A phenylalanine on a helix, surrounded by aliphatic side chains, is the most distinctive residue of this site. The target is a DUF2922 domain-containing protein from Vagococcus, and the binder is an antibody Fv.

Target: MKLLKMYFFNEDGQPTSIIPRIEHKNLTAEQVRLFMEQLIELELFYHKGQQKFATIDKAKYVDTKVTHLF

Starting Fv: VH: EVQLQQSGPELVKPGASVKISCKASGYTETYGYINWVKQSHGKSLEWIGDINTRSGKPSYNQKFKARATLTVDKSSSTAYMELRSLTSEDSAVYYCVKLLIDVWTFEIEYVWGTGTTVTVSS VL: DIVMTQSPASLAVSLGQRATISCRASKSDGSKSPPATHWYQQKPGQPPKLLIYLLSILQSGVPVRFSGSGSGTDFTLNIHPVEEEDVATYYCQHTRYKSWTFGSGTKLEIK

Predicted starting complex, target first:
Amino acid sequence: MKLLKMYFFNEDGQPTSIIPRIEHKNLTAEQVRLFMEQLIELELFYHKGQQKFATIDKAKYVDTKVTHLF
Amino acid sequence: EVQLQQSGPELVKPGASVKISCKASGYTETYGYINWVKQSHGKSLEWIGDINTRSGKPSYNQKFKARATLTVDKSSSTAYMELRSLTSEDSAVYYCVKLLIDVWTFEIEYVWGTGTTVTVSS
Amino acid sequence: DIVMTQSPASLAVSLGQRATISCRASKSDGSKSPPATHWYQQKPGQPPKLLIYLLSILQSGVPVRFSGSGSGTDFTLNIHPVEEEDVATYYCQHTRYKSWTFGSGTKLEIK
């Protein structure tokens, strides 16, 4: 299962993340960065009066395979 | 579904002011930004500014900053744009626009209001 | 300020042919990342409708005959094959932080 993971820092510099469920999309690094920048600009999510997604850290695809042994 | 309903057309004289309303409906209208866009003669699109609906803090395109005032009434989910000292060049259709983002589906949507025609006549 | 140059201003295309609309930013403004580029369709008496966001991602419900591409300062909208319902004006949009800049529009006609 291939998952896009987007990582941010909140206003206090603590790590935060978003893991969307995206199927049928082959996103480029540029498209992912632009989406993350738009999310920051919208200032939609707060925790204890501080922005949850304040700066961009990184993004990656993680592909996980499960092999059942029994 | 998010919808933006705007107030009706305005016919005003030069030097007057106009105040346009934009009422949001739908689950997501509580947070984010409402943007305002001017469309002159059915062609040119110009960004006027935006307002954070949570904080009420506006920001403006420098061209409009001296004459425009953006406000929001959270209790009615209504945003307002007031434009003062009108001239014939202000005759246009004015839109409110809300950018929606869905982090689960990686989707962006721009919801445009119904539009408000302002005619400034001598 | 970034100026968006959109061309052509009008375009007449036979049914089933390809329409190509270009949008060029005057400069990148020195930012580390390029601004987001979107494409809109506007039919008479209606507000603009988003077709393509973030360079090439097709909005839900938009036919696959619409496509977007580009990099740097040069961006393109393609419509192939052109159908009667595509008669409209098309706009590109650049967004950066909280500032929006629109192209001047391209009127598409069938002929």

That residue is target F35, which the starting Fv covers with CDR-H3 and CDR-L2. Binder residues are marked heavy or light and numbered sequentially along each chain, not by an antibody scheme. Every structure and effect on binding here is a computed estimate, and nothing has been measured. Each round mutates the parent sequence, meaning the best design so far.

## Round 1: heavy Y33R + light I57Y

Next to the parent sequence, this variant is predicted to bind far worse. In the parent, heavy Y33 rests on target L42, and light I57 on target L27 and Q31. The mutant cannot be placed reliably. A charge beside leucine or a crowded ring in CDR-L2 could be responsible, but the two can't be separated. The parent stays.

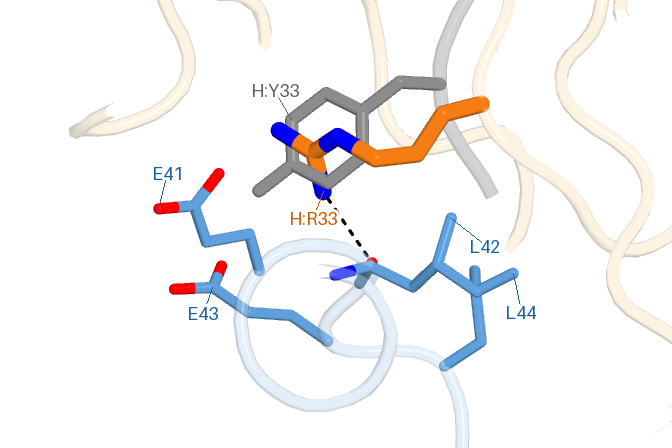
Heavy Y33R beside target L42 and E43, with the old side chain gray, the new one orange and target residues blue. Only one of the repeated predictions is pictured each time, with dashes for its possible hydrogen bonds; the text follows the consensus of the predictions, so the two can differ.

## Round 2: heavy L99M + W104Q

Here's my read on this pair: probably a gain in predicted affinity. Heavy M99 keeps leucine's contact with target L42 and also reaches Q38, which heavy I101 lets go. Heavy 104 pairs with target R21 backbone to backbone before and after, so that bond doesn't need the indole. Methionine's flexible reach may help, as may shedding a bulky ring. Both mutations carry forward.

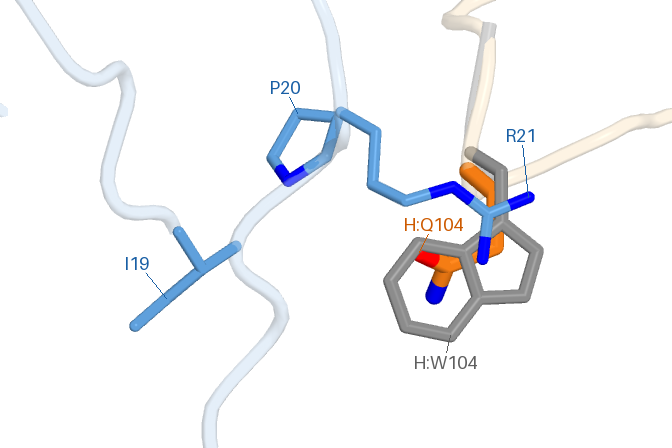
Heavy W104Q beside target I19, P20 and R21.

## Round 3: heavy R54Y + F106L, light T95I + Y97S

Following these mutations, the modelled complex shows impaired binding. Heavy F106 fills a hydrophobic pocket of target L4, M6, I22, L27, V32 and F35. Leucine reaches only P20, I22 and F35, and the backbone hydrogen bond to target K25 goes. Heavy 54 also loses target Y46. Light 95 still only grazes target Q38, while light 97 trades packing on target E41 for a backbone hydrogen bond. I suspect the underfilled pocket, though it isn't isolated. Nothing is kept.

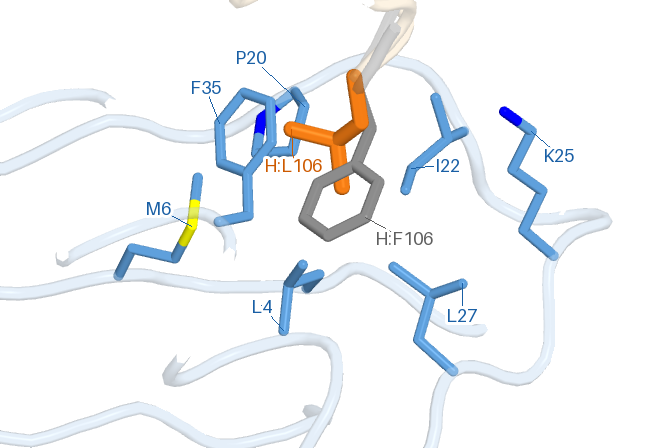
Heavy F106L among target L4, M6, I22, L27 and F35.

## Round 4: heavy E29D + light Y97L

With these mutations introduced, computed affinity holds about steady. Heavy 29 loses a glancing contact with target L44, and light 97 loosens against target E41. Both contacts seem peripheral, and the parent is retained.

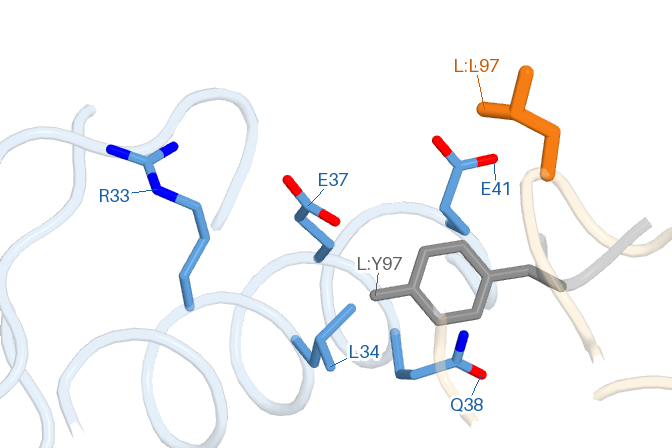
Light Y97L near target E37, Q38 and E41.

## Round 5: light H38T + Y53L + L54H + I57T

The predicted effect of this set is strongly unfavorable, with no dependable docking. In the parent, light L54 lies against target L34 and F35 and hydrogen-bonds to Q31 through its backbone, while light I57 covers target L27 and Q31. Light H38 and the framework residue Y53 only brush target Q38 and K25, respectively. More polar side chains at light 54 and 57 plausibly suit this greasy helix face poorly. The set is dropped.

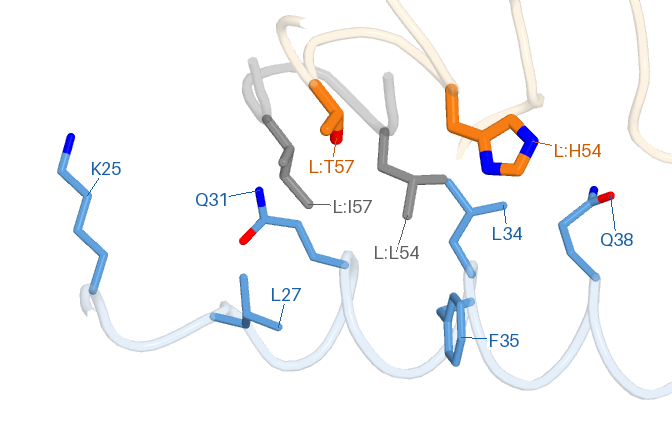
Light L54H + I57T facing target L27, Q31, L34 and F35.

## Round 6: heavy Y31G

Next to the parent sequence, the Y31G variant is predicted to bind better. Tyrosine and glycine alike merely skim target L44. The differences appear in CDR-H3, where heavy Q104 gains a hydrogen bond to target R21 and heavy V103 leaves target F45. The benefit therefore looks indirect, perhaps because the loops settle differently without the ring. Heavy G31 joins the parent.

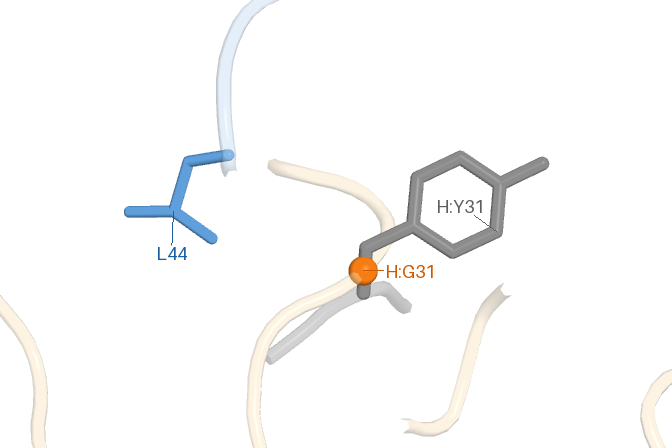
Heavy Y31G next to target L44.

## Round 7: heavy Y33M + R54S + D102I, light Y97W

My read on this set: probably a large loss in predicted affinity. Heavy M33 still meets target L42, and heavy 102 stays at the fringe of target F35. However, the short heavy S54 misses target Y46, light 97 loses its backbone bond to target E41, and heavy Q104 loses its added bond to target R21. These losses may add up. The parent stands.

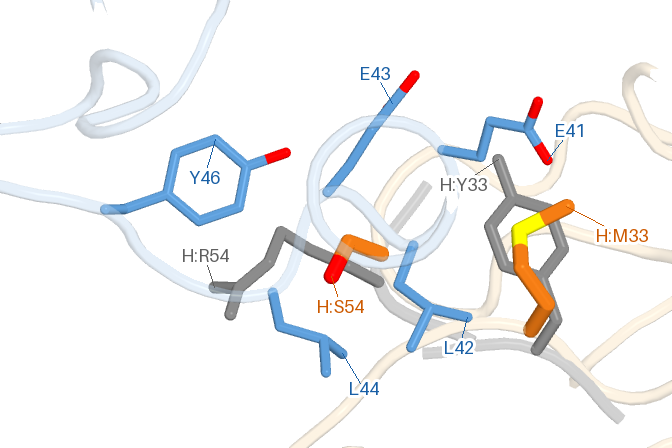
Heavy Y33M + R54S near target L42, E43 and Y46.

## Round 8: heavy N52K

Following N52K, the modelled complex shows essentially unchanged binding. Asparagine's hydrogen bond to target E43 becomes a salt bridge with some packing. Pairing charges costs desolvation and side-chain freedom, which may cancel the attraction gained. The parent keeps asparagine.

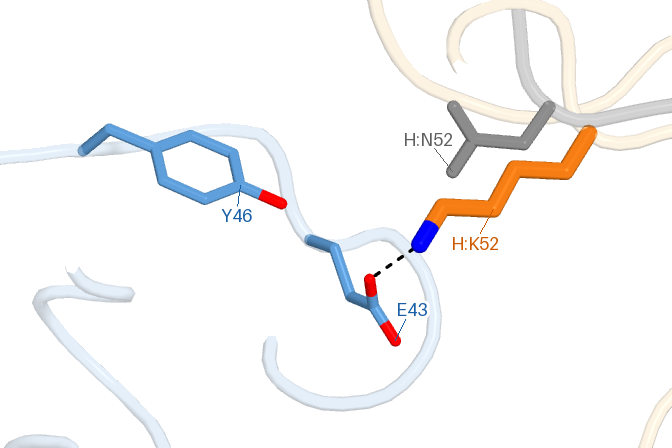
Heavy N52K beside target E43 and Y46.

## Round 9: light K32S + S99P

With this pair introduced, expected affinity falls. Neither position holds a lasting target contact before or after, but light Y97 loses its backbone bond to target E41. Proline may distort CDR-L3, although the contacts alone don't settle the cause. Both mutations are discarded.

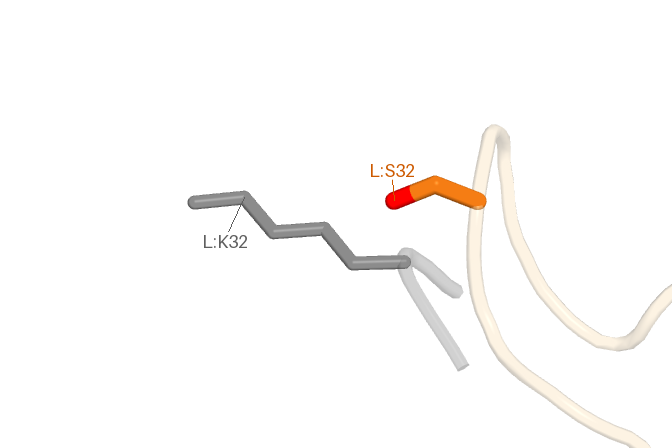
Light K32S, with no target residue close enough to draw.

## Round 10: light L55N

The computed effect of L55N is unfavorable. Leucine packs against target E30, whereas asparagine only brushes E30 and L34, and light P34 slips off E30 too. Glutamate has a nonpolar stem, which probably makes a better partner for leucine than for a small amide. Leucine stays.

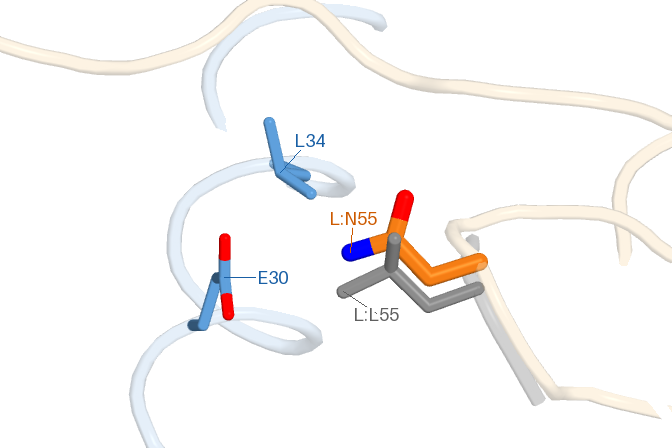
Light L55N beside target E30 and L34.

## Round 11: heavy T30E + G31F + E107W, light L55S

Next to the parent sequence, this variant is predicted to bind far worse. The new rings, heavy F31 and W107, hardly engage target L44 and F35, respectively. Heavy E30 drifts from target L44, and light S55 loses target E30. Heavy V103 gains target F35, but heavy Q104 loses its extra bond to target R21. The result fits the single mutations, which disfavor a ring at heavy 31 and a polar residue at light 55. None is carried forward.

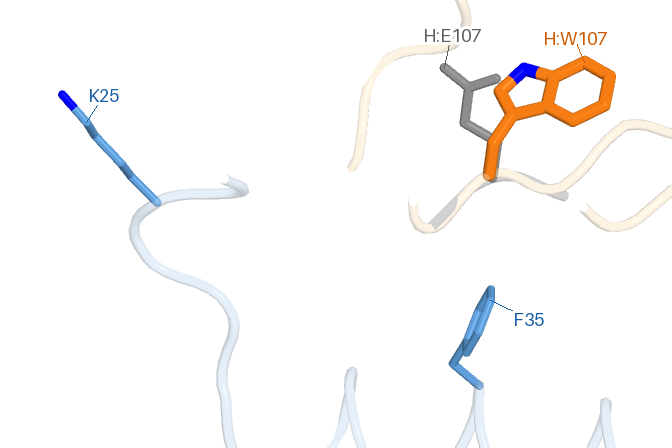
Heavy E107W near target K25 and F35.

## Round 12: heavy N52K + Y110P, light P34A + K98R

Here's my read on this combination: probably a gain in modelled affinity. Target E43 now takes a salt bridge from heavy K52, a backbone-to-backbone bond from heavy G32, and both packing and a hydrogen bond from heavy Y33. Light R98 settles against target E41, which lysine only grazed. In exchange, heavy M99 and P110 are off target Q38, light A34 loosens from target E30, and light Y97 loses its bond to E41.

The E43 network is an attractive explanation, but heavy N52K alone is neutral, so the other mutations presumably contribute. The whole set enters the parent sequence.

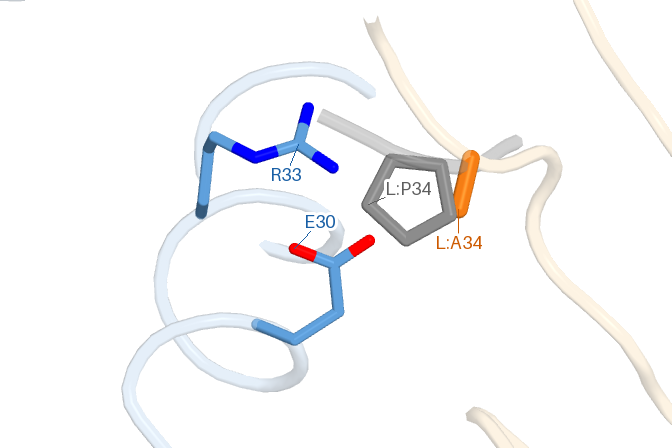
Light P34A near target E30 and R33.

## Round 13: heavy G32R + light A34L

Following this pair, the complex shows severely impaired binding in the prediction. Heavy R32 packs against target L44 and bonds to its backbone, replacing glycine's backbone pairing with target E43. Light 34 remains marginal. Elsewhere, heavy Y33 and light Y97 gain bonds to target E41, and heavy V103 meets target F35. Added contacts evidently guarantee nothing, and I suspect glycine permits a loop shape that arginine disrupts. The parent stays.

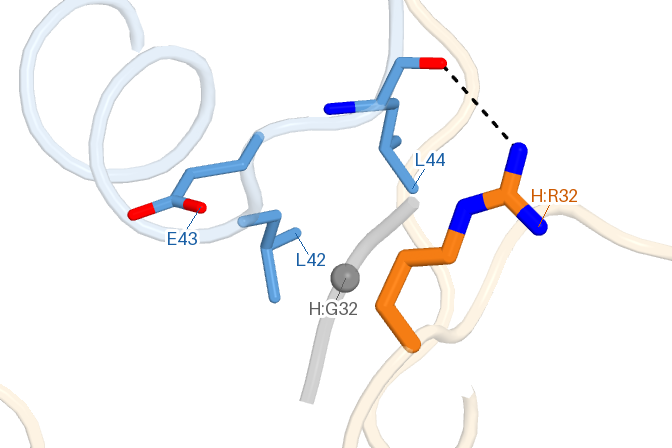
Heavy G32R beside target L42, E43 and L44.

## Round 14: heavy E29N, light I57L + Y97L + R98L

With these introduced, predicted affinity stays roughly level. Light L57 covers target L27 and Q31 as isoleucine does, and light L97 takes over packing on target E41 from light 98. Heavy N29 bonds to the backbone of target L44, while heavy Y33 loses its hold on target E43. It looks like an even trade, and the parent is unchanged.

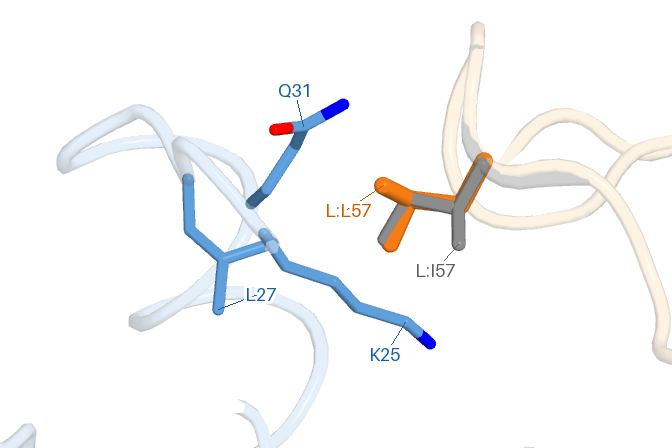
Light I57L against target K25, L27 and Q31.

## Round 15: heavy K52Y + R54I + F106V, light A34R

The expected effect of this set is strongly unfavorable, and no trustworthy complex emerges. It removes the lysine paired with target E43, the arginine lying on target Y46 and the ring in the pocket. Light A34 has little contact to lose. Valine probably underfills the pocket, as leucine seems to, but heavy 54 changes in both cases too. Nothing is kept.

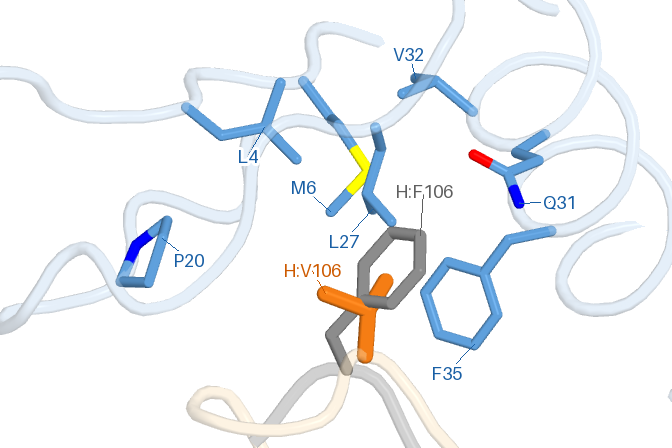
Heavy F106V among target L4, M6, L27, V32 and F35.

## Round 16: heavy D102M + I108F

Next to the parent sequence, this variant is predicted to bind about equally well. Heavy 102 still only skims target F35. Heavy F108 keeps F35 and adds target Q38, and light L54 gains packing on target Q31, while heavy Y33 loses packing on target E43. Heavy 108 seems to have room for a ring without profiting from it. The parent is retained.

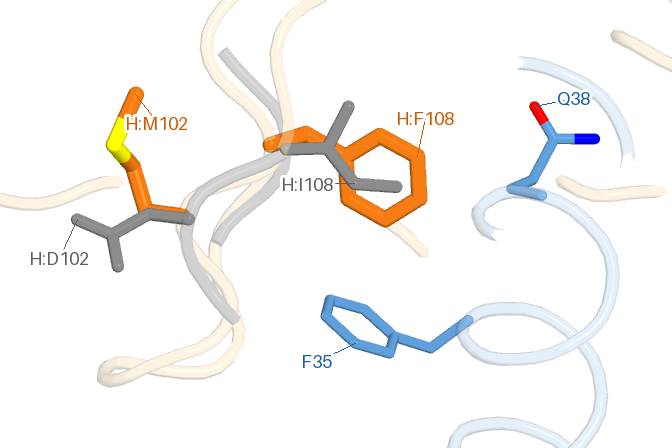
Heavy I108F + D102M near target F35 and Q38.

## Round 17: heavy G31E + D102E + F106W + I108L

My read here: probably a large loss in computed affinity. Heavy W106 leaves the pocket for target I18, P20, F45 and F53. Heavy L108 and E102 are off target F35, and heavy V103 loses target I18 and L39. New contacts, including heavy E31 on target L44 and Y46, don't compensate. The indole may be too large for the pocket, displacing CDR-H3. The set is dropped.

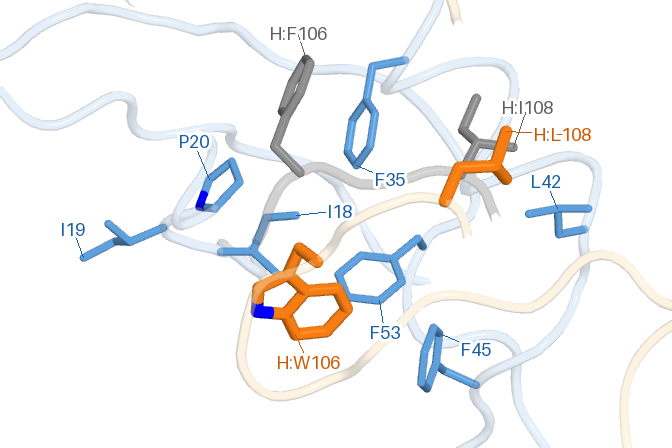
Heavy F106W + I108L with target I18, P20, F35, L42, F45 and F53.

The best design overall comes from round 12 and is predicted to bind far better than the start. It carries heavy Y31G + N52K + L99M + W104Q + Y110P and light P34A + K98R.

Final Fv: VH: EVQLQQSGPELVKPGASVKISCKASGYTETGGYINWVKQSHGKSLEWIGDIKTRSGKPSYNQKFKARATLTVDKSSSTAYMELRSLTSEDSAVYYCVKMLIDVQTFEIEPVWGTGTTVTVSS VL: DIVMTQSPASLAVSLGQRATISCRASKSDGSKSAPATHWYQQKPGQPPKLLIYLLSILQSGVPVRFSGSGSGTDFTLNIHPVEEEDVATYYCQHTRYRSWTFGSGTKLEIK

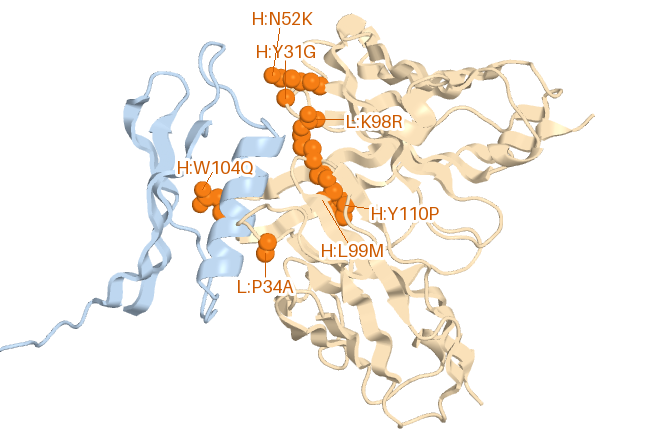
The final complex, with the target pale blue, the binder pale orange and side chains that differ from the start as orange spheres.

The predictions favor hydrophobic coverage around target F35. That means phenylalanine at heavy 106, aliphatic residues at heavy 101 and 103, and isoleucine or phenylalanine at heavy 108. Every variant with a smaller or larger residue at heavy 106 fares worse, though always alongside other mutations. Along the helix, they favor leucine at light 54 and 55 and isoleucine or leucine at light 57, with light S56 hydrogen-bonding to target Q31 and heavy M99 covering target L42.

At the polar rim, the favored arrangement has heavy G32, Y33 and K52 around target E43, heavy R54 on target Y46, heavy Q104 bonded to target R21, and glycine at heavy 31. Heavy 29 and light 97 look more forgiving. The predictions argue against polar residues on the hydrophobic face of CDR-L2, bulk at heavy 31 or 32, and resizing the ring in the pocket.